# Computed interface changes in a nanobody against ferrous iron transport protein A

## Starting design and how it sits

The target is ferrous iron transport protein A from Clostridia, a small protein associated with bacterial ferrous iron uptake; the chain used here may be one domain of it. The binder is a nanobody of 114 residues. Structures and outcomes alike are computed, not measured: each verdict is a model's estimate of how well the two chains hold together, and whether any of these designs really binds is unknown.

Target sequence: MPISMATVGTAYTIKKISGNTEVRSHLKSMGFNEGTEVKLITQLDGDVIIHVKESRVAINKDQARHILV

Starting nanobody sequence: QVQLVESGGGLVQVGGSLRLSCVVSGSIFSSSTVGWYRQAPGKRREMVADILSNGNTNYAGSVKGRFTISRDNAKKTSYLQMNNVKPEDTGVYYCRLVDETFYWGQGTQVTVSS

Predicted structure:
């Protein structure tokens, strides 16, 4: 399921990063890789805040749908 | 209380340089993403740069190669070094902290004159 549909505060492991090369590269630069643990912190209107690799990062829902847990 | 205070704005000539600072209080800071945004009159607020806690940076295409974002976790401060400024860089510059929610500063005006 996309991380945007995950339970807030629960840790998940990324199974897949989908999308075209540019989308995948951008997400990887923010720390999102297959096998990485993530936690959905907050959903805000067009965005989500995610804890990944000791960082809190924000991505929009279009990007978040490519992070499959 | 999380508070963000921008400083360093002002008047700068085309081709000149300016450094903005964002000092954060009331946050751990070291685990948060810091971003810089700008808004010109009559335009939407747009992302300029951000820096993750791991040091990775992202830049808007219009500022790549001219602006550099950095952070000093000990001082809970982010810097935006603006080089080779252009008239289109004029606007109010805001810092944003990504923590449990978004926190914004009040903004600092940058005006590029010819």
């Amino acid at each position: 399921m996309p991380i945007s549909m995950a339970t807030v505060g629960t840790a998940y492991t990324i199974k897949k990063i989908s999308g075209n090369t540019e989308v995948r590269s951008h997400l990887k630069s923010m720390g999102f890789n297959e096998g990485t643990e993530v936690k959905l912190i907050t959903q805000l209107d067009g965005d989500v805040i995610i804890h990944v690799k000791e960082s809190r990062v924000a991505i929009n829902k279009d990007q978040a749908r490519h992070i499959l847990v | 209380q999380v508070q963000l205070v921008e400083s360093g704005g002002g008047l700068v000539q085309v081709g000149g340089s300016l450094r903005l600072s964002c000092v954060v209080s009331g946050s751990i800071f070291s685990s948060s993403t810091v971003g810089w945004y700008r808004q010109a009159p009559g335009k939407r607020r747009e992302m300029v740069a951000d820096i993750l806690s791991n040091g990775n940076t992202n830049y808007a295409g219009s500022v790549k190669g001219r602006f550099t974002i950095s952070r000093d976790n000990a001082k809970k401060t982010s810097y935006l070094q603006m080089n080779n400024v252009k008239p289109e860089d004029t606007g109010v510059y805001y810092c944003r902290l990504v923590d449990e929610t978004f926190y914004w500063g009040q903004g600092t005006q940058v005006t590029v004159s010819s």

Residues are numbered sequentially along each chain, not by an antibody scheme.

In the starting model, all three binder loops reach the target. In CDR1, Ser31 and Thr33 form backbone-to-backbone hydrogen bonds with target Arg56, and the Thr33 side chain adds another to the Arg56 backbone. In CDR2, Leu52 rests against target Met30 and Val57, the Ser53 side chain hydrogen-bonds to the Glu54 backbone and to Ser55, and the Asn56 side chain reaches the Ser29 backbone. In CDR3, Val98 lies against target Ile49, Val57 and Ala58, while Phe102 covers Leu44, Asp47, Ile49 and Ala58. Asp99 forms a salt bridge with Arg56, and the backbone of Glu100 hydrogen-bonds to Thr42.

Each trial below applies its replacements to the best design so far and is judged against it.

## Trial 1: Phe102→Tyr

With Phe102→Tyr installed, the nanobody is predicted to prove a far inferior binder, and the starting design stays in place. Phe102 is a CDR3 residue whose ring lies against target Leu44, Asp47, Ile49 and Ala58. For Tyr102 the model gives no reliable placement, so its contacts cannot be read. Tyrosine keeps the aromatic ring but adds a polar hydroxyl, which plausibly suits this largely nonpolar patch less well.

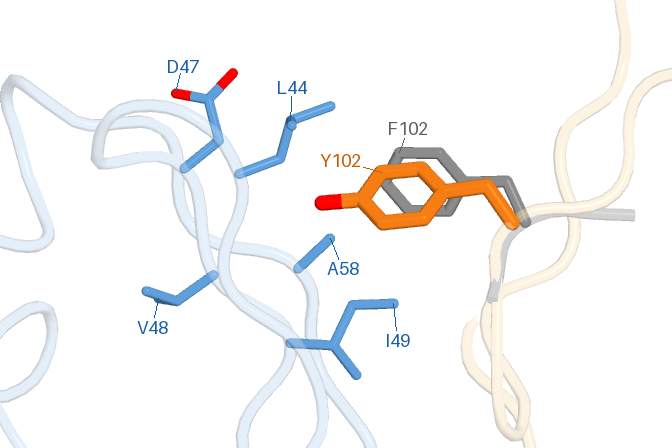
Close-up of Phe102→Tyr, with the old side chain in gray, the new one in orange and target residues Leu44, Asp47, Val48, Ile49 and Ala58 in blue. Only one of the repeated predictions is pictured each time, with dashes for its possible hydrogen bonds; the description keeps to bonds found in a majority of the models.

## Trial 2: Thr33→Tyr

Judged against the best design so far, the Thr33→Tyr variant's predicted hold on the target is much looser, and the replacement is dropped. Thr33, in CDR1, bonds to target Arg56 twice: backbone to backbone, and through its side chain to the Arg56 backbone. The position of Tyr33 is too uncertain to say which of these bonds survives. Tyrosine is much larger than threonine, so crowding at this close contact is a reasonable inference.

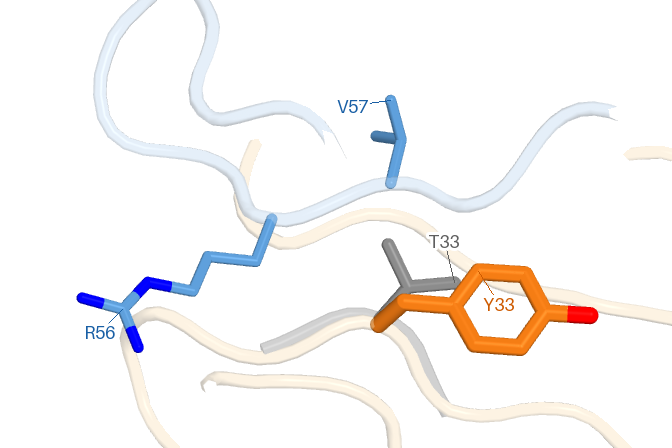
Close-up of Thr33→Tyr, laid onto the earlier design's pose, with target residues Arg56 and Val57.

## Trial 3: Glu100→Asp/Thr101→Trp

Computationally, the nanobody carrying Glu100→Asp/Thr101→Trp binds unfavorably compared with the best design so far, which is kept. Both residues are in CDR3. The backbone of Glu100 hydrogen-bonds to target Thr42, and Thr101 makes only slight contact with target Leu44 and Ile49. Neither new residue is placed with confidence. Aspartate is shorter than glutamate and tryptophan far bulkier than threonine; either change could disturb the loop, and the paired trial cannot say which does.

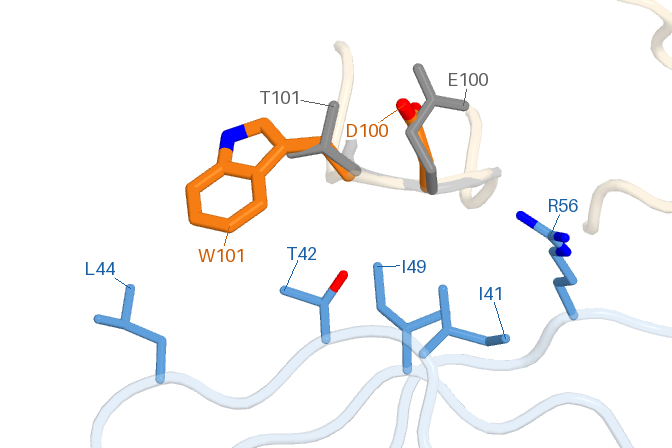
Close-up of Glu100→Asp/Thr101→Trp, with target residues Ile41, Thr42, Leu44, Ile49 and Arg56.

## Trial 4: Val98→Pro

Val98→Pro, applied to this nanobody, is predicted to yield a much looser binder of the target, so valine remains. Val98 is the CDR3 residue set against target Ile49, Val57 and Ala58, a nonpolar surface that matches its own character. The modelled position of Pro98 is not dependable. Proline is also nonpolar, so polarity is an unlikely cause; its rigid ring, which restricts the backbone, is a more plausible one.

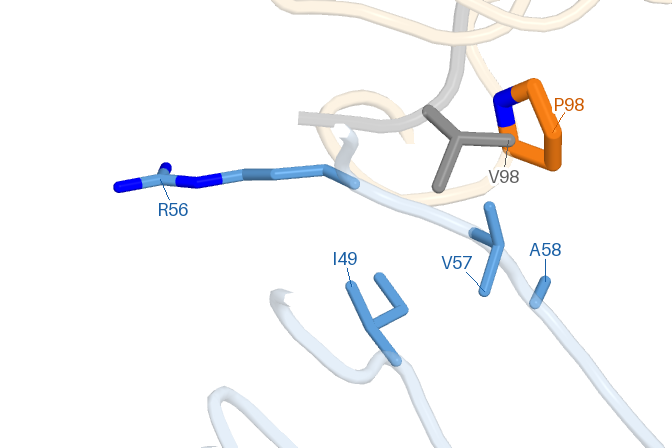
Close-up of Val98→Pro, laid onto the earlier design's pose, with target residues Ile49, Arg56, Val57 and Ala58.

## Trial 5: Ser31→Gln/Asn56→Tyr

In comparison to the best design so far, the nanobody carrying Ser31→Gln/Asn56→Tyr shows a predicted gain in affinity for the target, and both replacements are carried forward. In CDR1, Gln31 keeps the backbone-to-backbone hydrogen bond with target Arg56 that Ser31 had. In CDR2, Asn56 gives up its side-chain hydrogen bond to the Ser29 backbone, and Tyr56 instead lies against target Ser29 and Met30. The broader aromatic contact with Met30 may contribute to the gain, but the two replacements arrive together and their shares remain unknown.

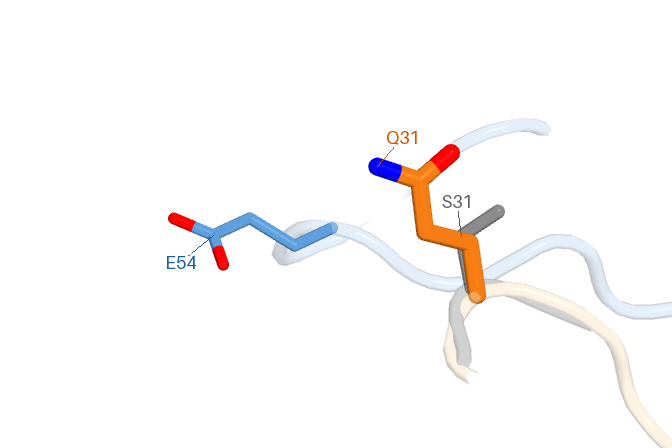
Close-up of Ser31→Gln, with target residue Glu54.

## Trial 6: Asp99→Arg

The short version for Asp99→Arg: likely better binding, as predicted, and Arg99 joins the best design so far. The contacts do not make this an obvious result. Asp99, in CDR3, has a salt bridge with target Arg56; Arg99 loses it and brings a like charge close to the same residue. In return, the backbone at position 99 now hydrogen-bonds to Arg56. That bond may offset some of the cost, but the contacts alone do not account for the improvement.

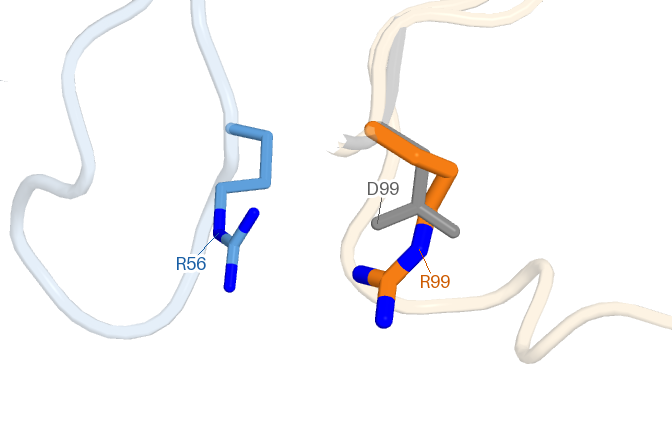
Close-up of Asp99→Arg, with target residue Arg56.

## Trial 7: Gln31→Ile

With Gln31→Ile installed, the nanobody is predicted to prove a far inferior binder, and Gln31 is retained. In the current model this CDR1 residue lies alongside target Glu54 while its backbone pairs with that of Arg56. Ile31 has no trustworthy placement, so the fate of both contacts is unclear. An isoleucine side chain is nonpolar and cannot hydrogen-bond, which probably makes it a poorer neighbor for a charged glutamate than glutamine is.

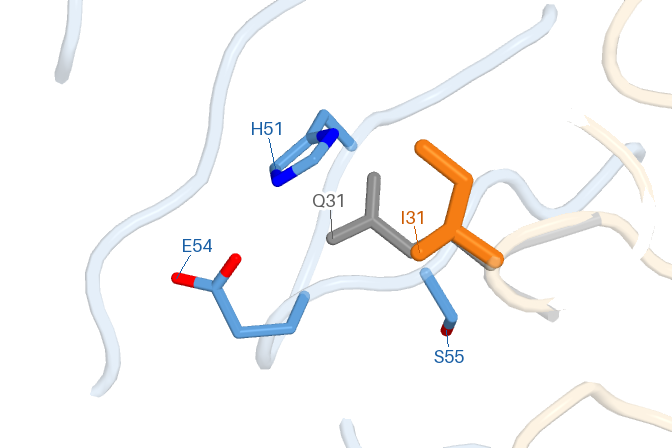
Close-up of Gln31→Ile, laid onto the earlier design's pose, with target residues His51, Glu54 and Ser55.

## Trial 8: Ser32→Arg/Val98→Tyr

Judged against the best design so far, the Ser32→Arg/Val98→Tyr variant's predicted hold on the target is much looser, and neither replacement is kept. Ser32, in CDR1, only grazes target Arg56, while Val98, in CDR3, now sits against Ile49, Arg56 and Ala58. The model is unsure where either new side chain goes. Arg32 would add positive charge near Arg56, and Tyr98 would add bulk where valine fits closely. Both are plausible costs, but this trial does not separate them.

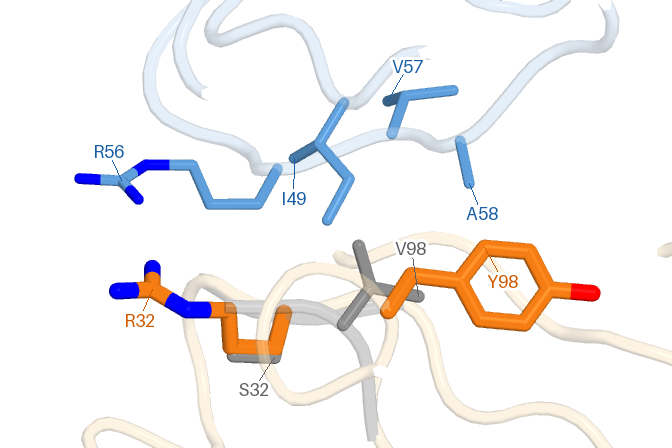
Close-up of Val98→Tyr/Ser32→Arg, laid onto the earlier design's pose, with target residues Ile49, Arg56, Val57 and Ala58.

## Trial 9: Val98→Leu

Computationally, the nanobody carrying Val98→Leu binds very unfavorably compared with the best design so far, and valine stays. This is a conservative replacement: leucine is as nonpolar as valine and only slightly larger. Val98 touches target Ile49, Arg56 and Ala58, whereas the contacts of Leu98 cannot be assigned with confidence. Since nonpolar character is preserved, the likelier problem is size or shape, with little room for a longer side chain.

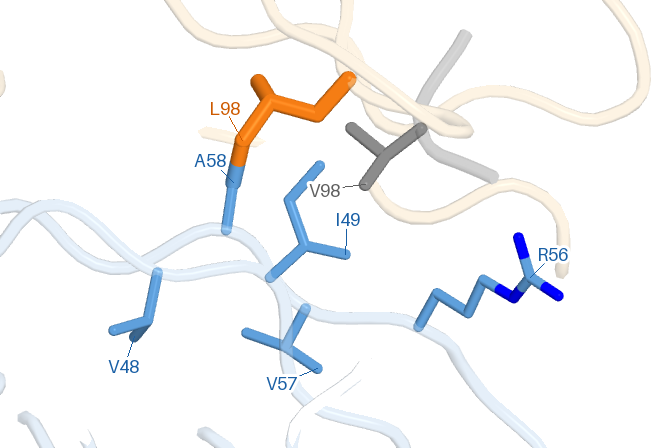
Close-up of Val98→Leu, with target residues Val48, Ile49, Arg56, Val57 and Ala58.

## Trial 10: Arg99→Tyr

Arg99→Tyr, applied to this nanobody, is predicted to yield a tighter binder of the target, and Tyr99 is carried forward. The CDR3 backbone at this position keeps its hydrogen bond to target Arg56. What changes is the side chain: Arg99 holds a like charge near Arg56, whereas Tyr99 is uncharged and lies against it. Relief of charge repulsion, together with contact between an aromatic ring and an arginine, is a likely reason for the gain.

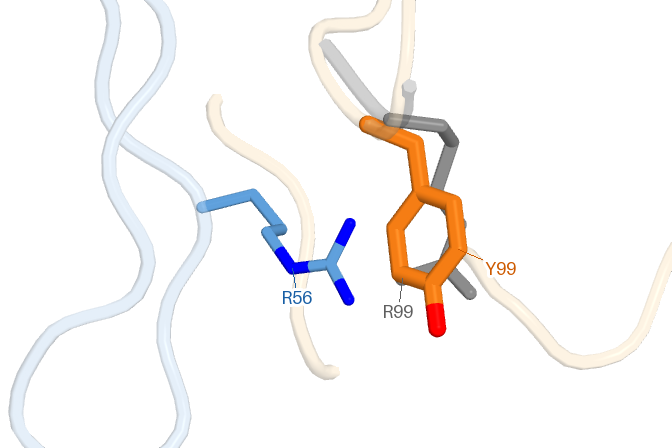
Close-up of Arg99→Tyr, with target residue Arg56.

## Trial 11: Asn58→Pro

In comparison to the best design so far, the nanobody carrying Asn58→Pro shows a predicted gain in affinity for the target, and Pro58 is adopted. Asn58, at the CDR2 end of the interface, has only marginal contact with target His26; Pro58 lies firmly against it. Elsewhere, Val98 gains contact with Val57, and Phe102 with Asp47. The compact, nonpolar proline ring probably makes a better surface for the histidine ring than the polar asparagine does.

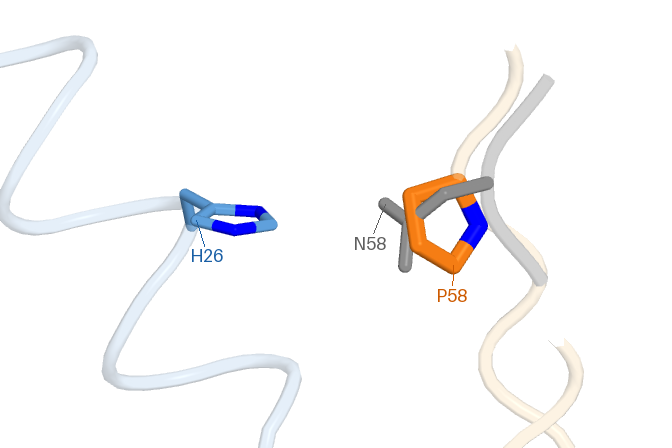
Close-up of Asn58→Pro, with target residue His26.

## Trial 12: Ser53→Asp

The short version for Ser53→Asp: likely much worse binding, as predicted, so serine is kept. By this stage Ser53, in CDR2, makes only light contact with target Ser55. Asp53 lightly touches both Glu54 and Ser55, so little is gained locally, while the backbone hydrogen bond from Tyr99 to Arg56 disappears. A charged side chain seems less well tolerated here than a small neutral one, though the local contacts alone hardly explain so large a drop.

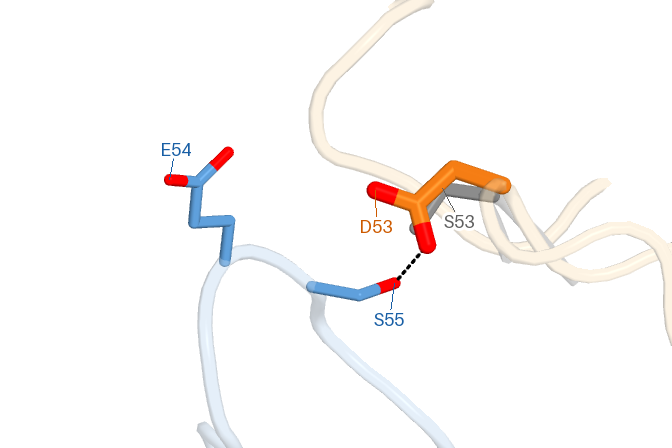
Close-up of Ser53→Asp, with target residues Glu54 and Ser55.

## Trial 13: Leu52→Lys/Tyr99→Phe

With Leu52→Lys/Tyr99→Phe installed, the nanobody is predicted to prove a far inferior binder, and both original residues remain. Leu52, in CDR2, rests against target Met30 and Val57; Tyr99, in CDR3, lies against Arg56 and bonds to it through its backbone. Neither Lys52 nor Phe99 is positioned reliably. A charged lysine is a poor chemical match for Met30 and Val57, which may matter here, but the effect of losing the tyrosine hydroxyl is not isolated.

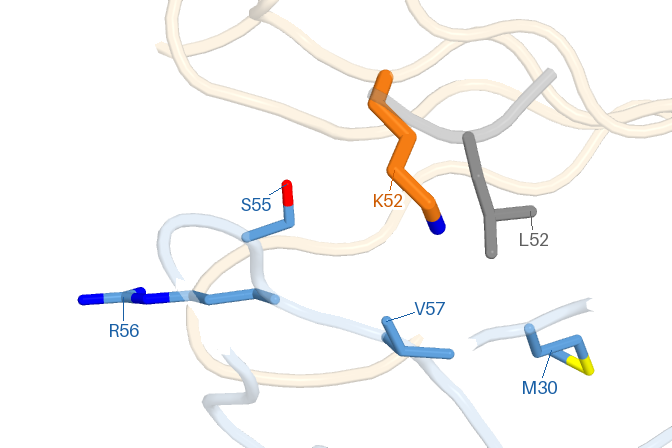
Close-up of Leu52→Lys, with target residues Met30, Ser55, Arg56 and Val57.

## Trial 14: Gln31→Arg

Judged against the best design so far, the Gln31→Arg variant's predicted hold on the target is looser, and Gln31 stays. The CDR1 backbone pairing with target Arg56 is unchanged, and no new contact appears for the arginine side chain. Positive charge might be expected to suit nearby Glu54, yet the prediction shows no such benefit. The listed contacts do not explain the loss.

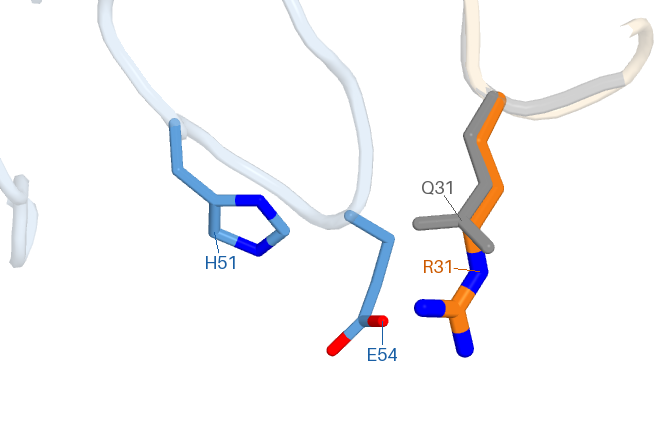
Close-up of Gln31→Arg, with target residues His51 and Glu54.

## Trial 15: Ser53→Lys

Computationally, the nanobody carrying Ser53→Lys binds very unfavorably compared with the best design so far, and serine is retained. Locally the contacts look richer: Lys53 lies against target Ser55 and its backbone hydrogen-bonds to it, where Ser53 has only a light touch. However, the backbone bond from Tyr99 to Arg56 is lost, as it is with Asp53. Because both charge signs fare badly, a preference for a small, neutral residue is the simplest inference.

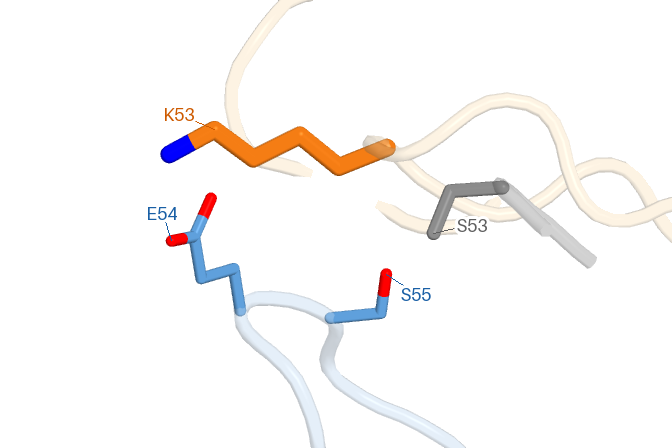
Close-up of Ser53→Lys, with target residues Glu54 and Ser55.

## Trial 16: Leu52→Asp/Thr101→Ile

Leu52→Asp/Thr101→Ile, applied to this nanobody, is predicted to yield a much looser binder of the target, and neither replacement is adopted. Leu52 supplies nonpolar CDR2 contact with target Met30 and Val57, while Thr101 in CDR3 only brushes Leu44 and Ile49. The new side chains have no well-defined placement. Aspartate puts charge against a nonpolar surface, a plausible cost, but the contribution of Ile101 cannot be separated from it.

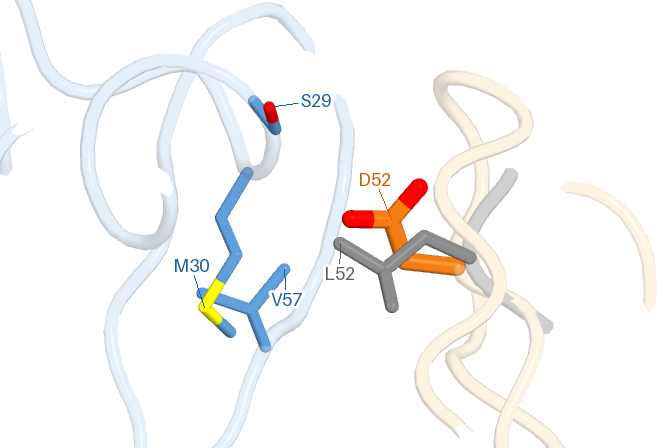
Close-up of Leu52→Asp, laid onto the earlier design's pose, with target residues Ser29, Met30 and Val57.

## Final design

The overall best is the design reached with Asn58→Pro. Relative to the start it carries Ser31→Gln, Asn56→Tyr, Asn58→Pro and Asp99→Tyr, and it is predicted to bind far better. Its modelled interface is confident. Tyr56 now hydrogen-bonds to target His26 as well as lying against His26, Ser29 and Met30, and the Asn54 side chain hydrogen-bonds to the Ser29 backbone.

Final nanobody sequence: QVQLVESGGGLVQVGGSLRLSCVVSGSIFSQSTVGWYRQAPGKRREMVADILSNGYTPYAGSVKGRFTISRDNAKKTSYLQMNNVKPEDTGVYYCRLVYETFYWGQGTQVTVSS

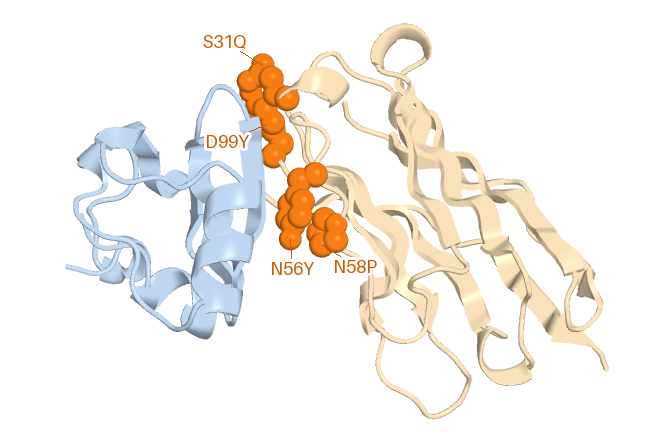
The whole final complex, with the target in pale blue, the binder in pale orange and the side chains that differ from the start as orange spheres.

## What this target wants from a binder

The predictions favor a binder organized around target Arg56. CDR1 pairs with its backbone through positions 31 and 33, and CDR3 meets it at position 99. Thr33 is best left alone, since the much larger tyrosine fares far worse. At position 99 the predictions favor an uncharged aromatic: tyrosine improves on arginine, which itself improves on aspartate despite losing a salt bridge. Whether phenylalanine could serve there is unresolved.

The nonpolar patch around target Ile49 and Ala58 calls for a close fit. Val98 is favored over both proline and leucine, so being nonpolar is not enough; tyrosine also fails there, though alongside Arg32. Phe102 is favored over tyrosine, which suggests avoiding even one added hydroxyl.

Near target His26, Ser29 and Met30, the predictions favor Pro58 and, with less certainty, Tyr56, which arrived together with Gln31. Leu52 suits Met30 and Val57, and charge there looks unwise, although both charged replacements were tested with a partner. Position 53 favors small, neutral serine over either charge. At position 31, glutamine is favored over isoleucine and arginine, but its advantage over serine is not isolated. Glu100 and Thr101 are safest unchanged, as every replacement there came in a losing pair whose effects cannot be divided.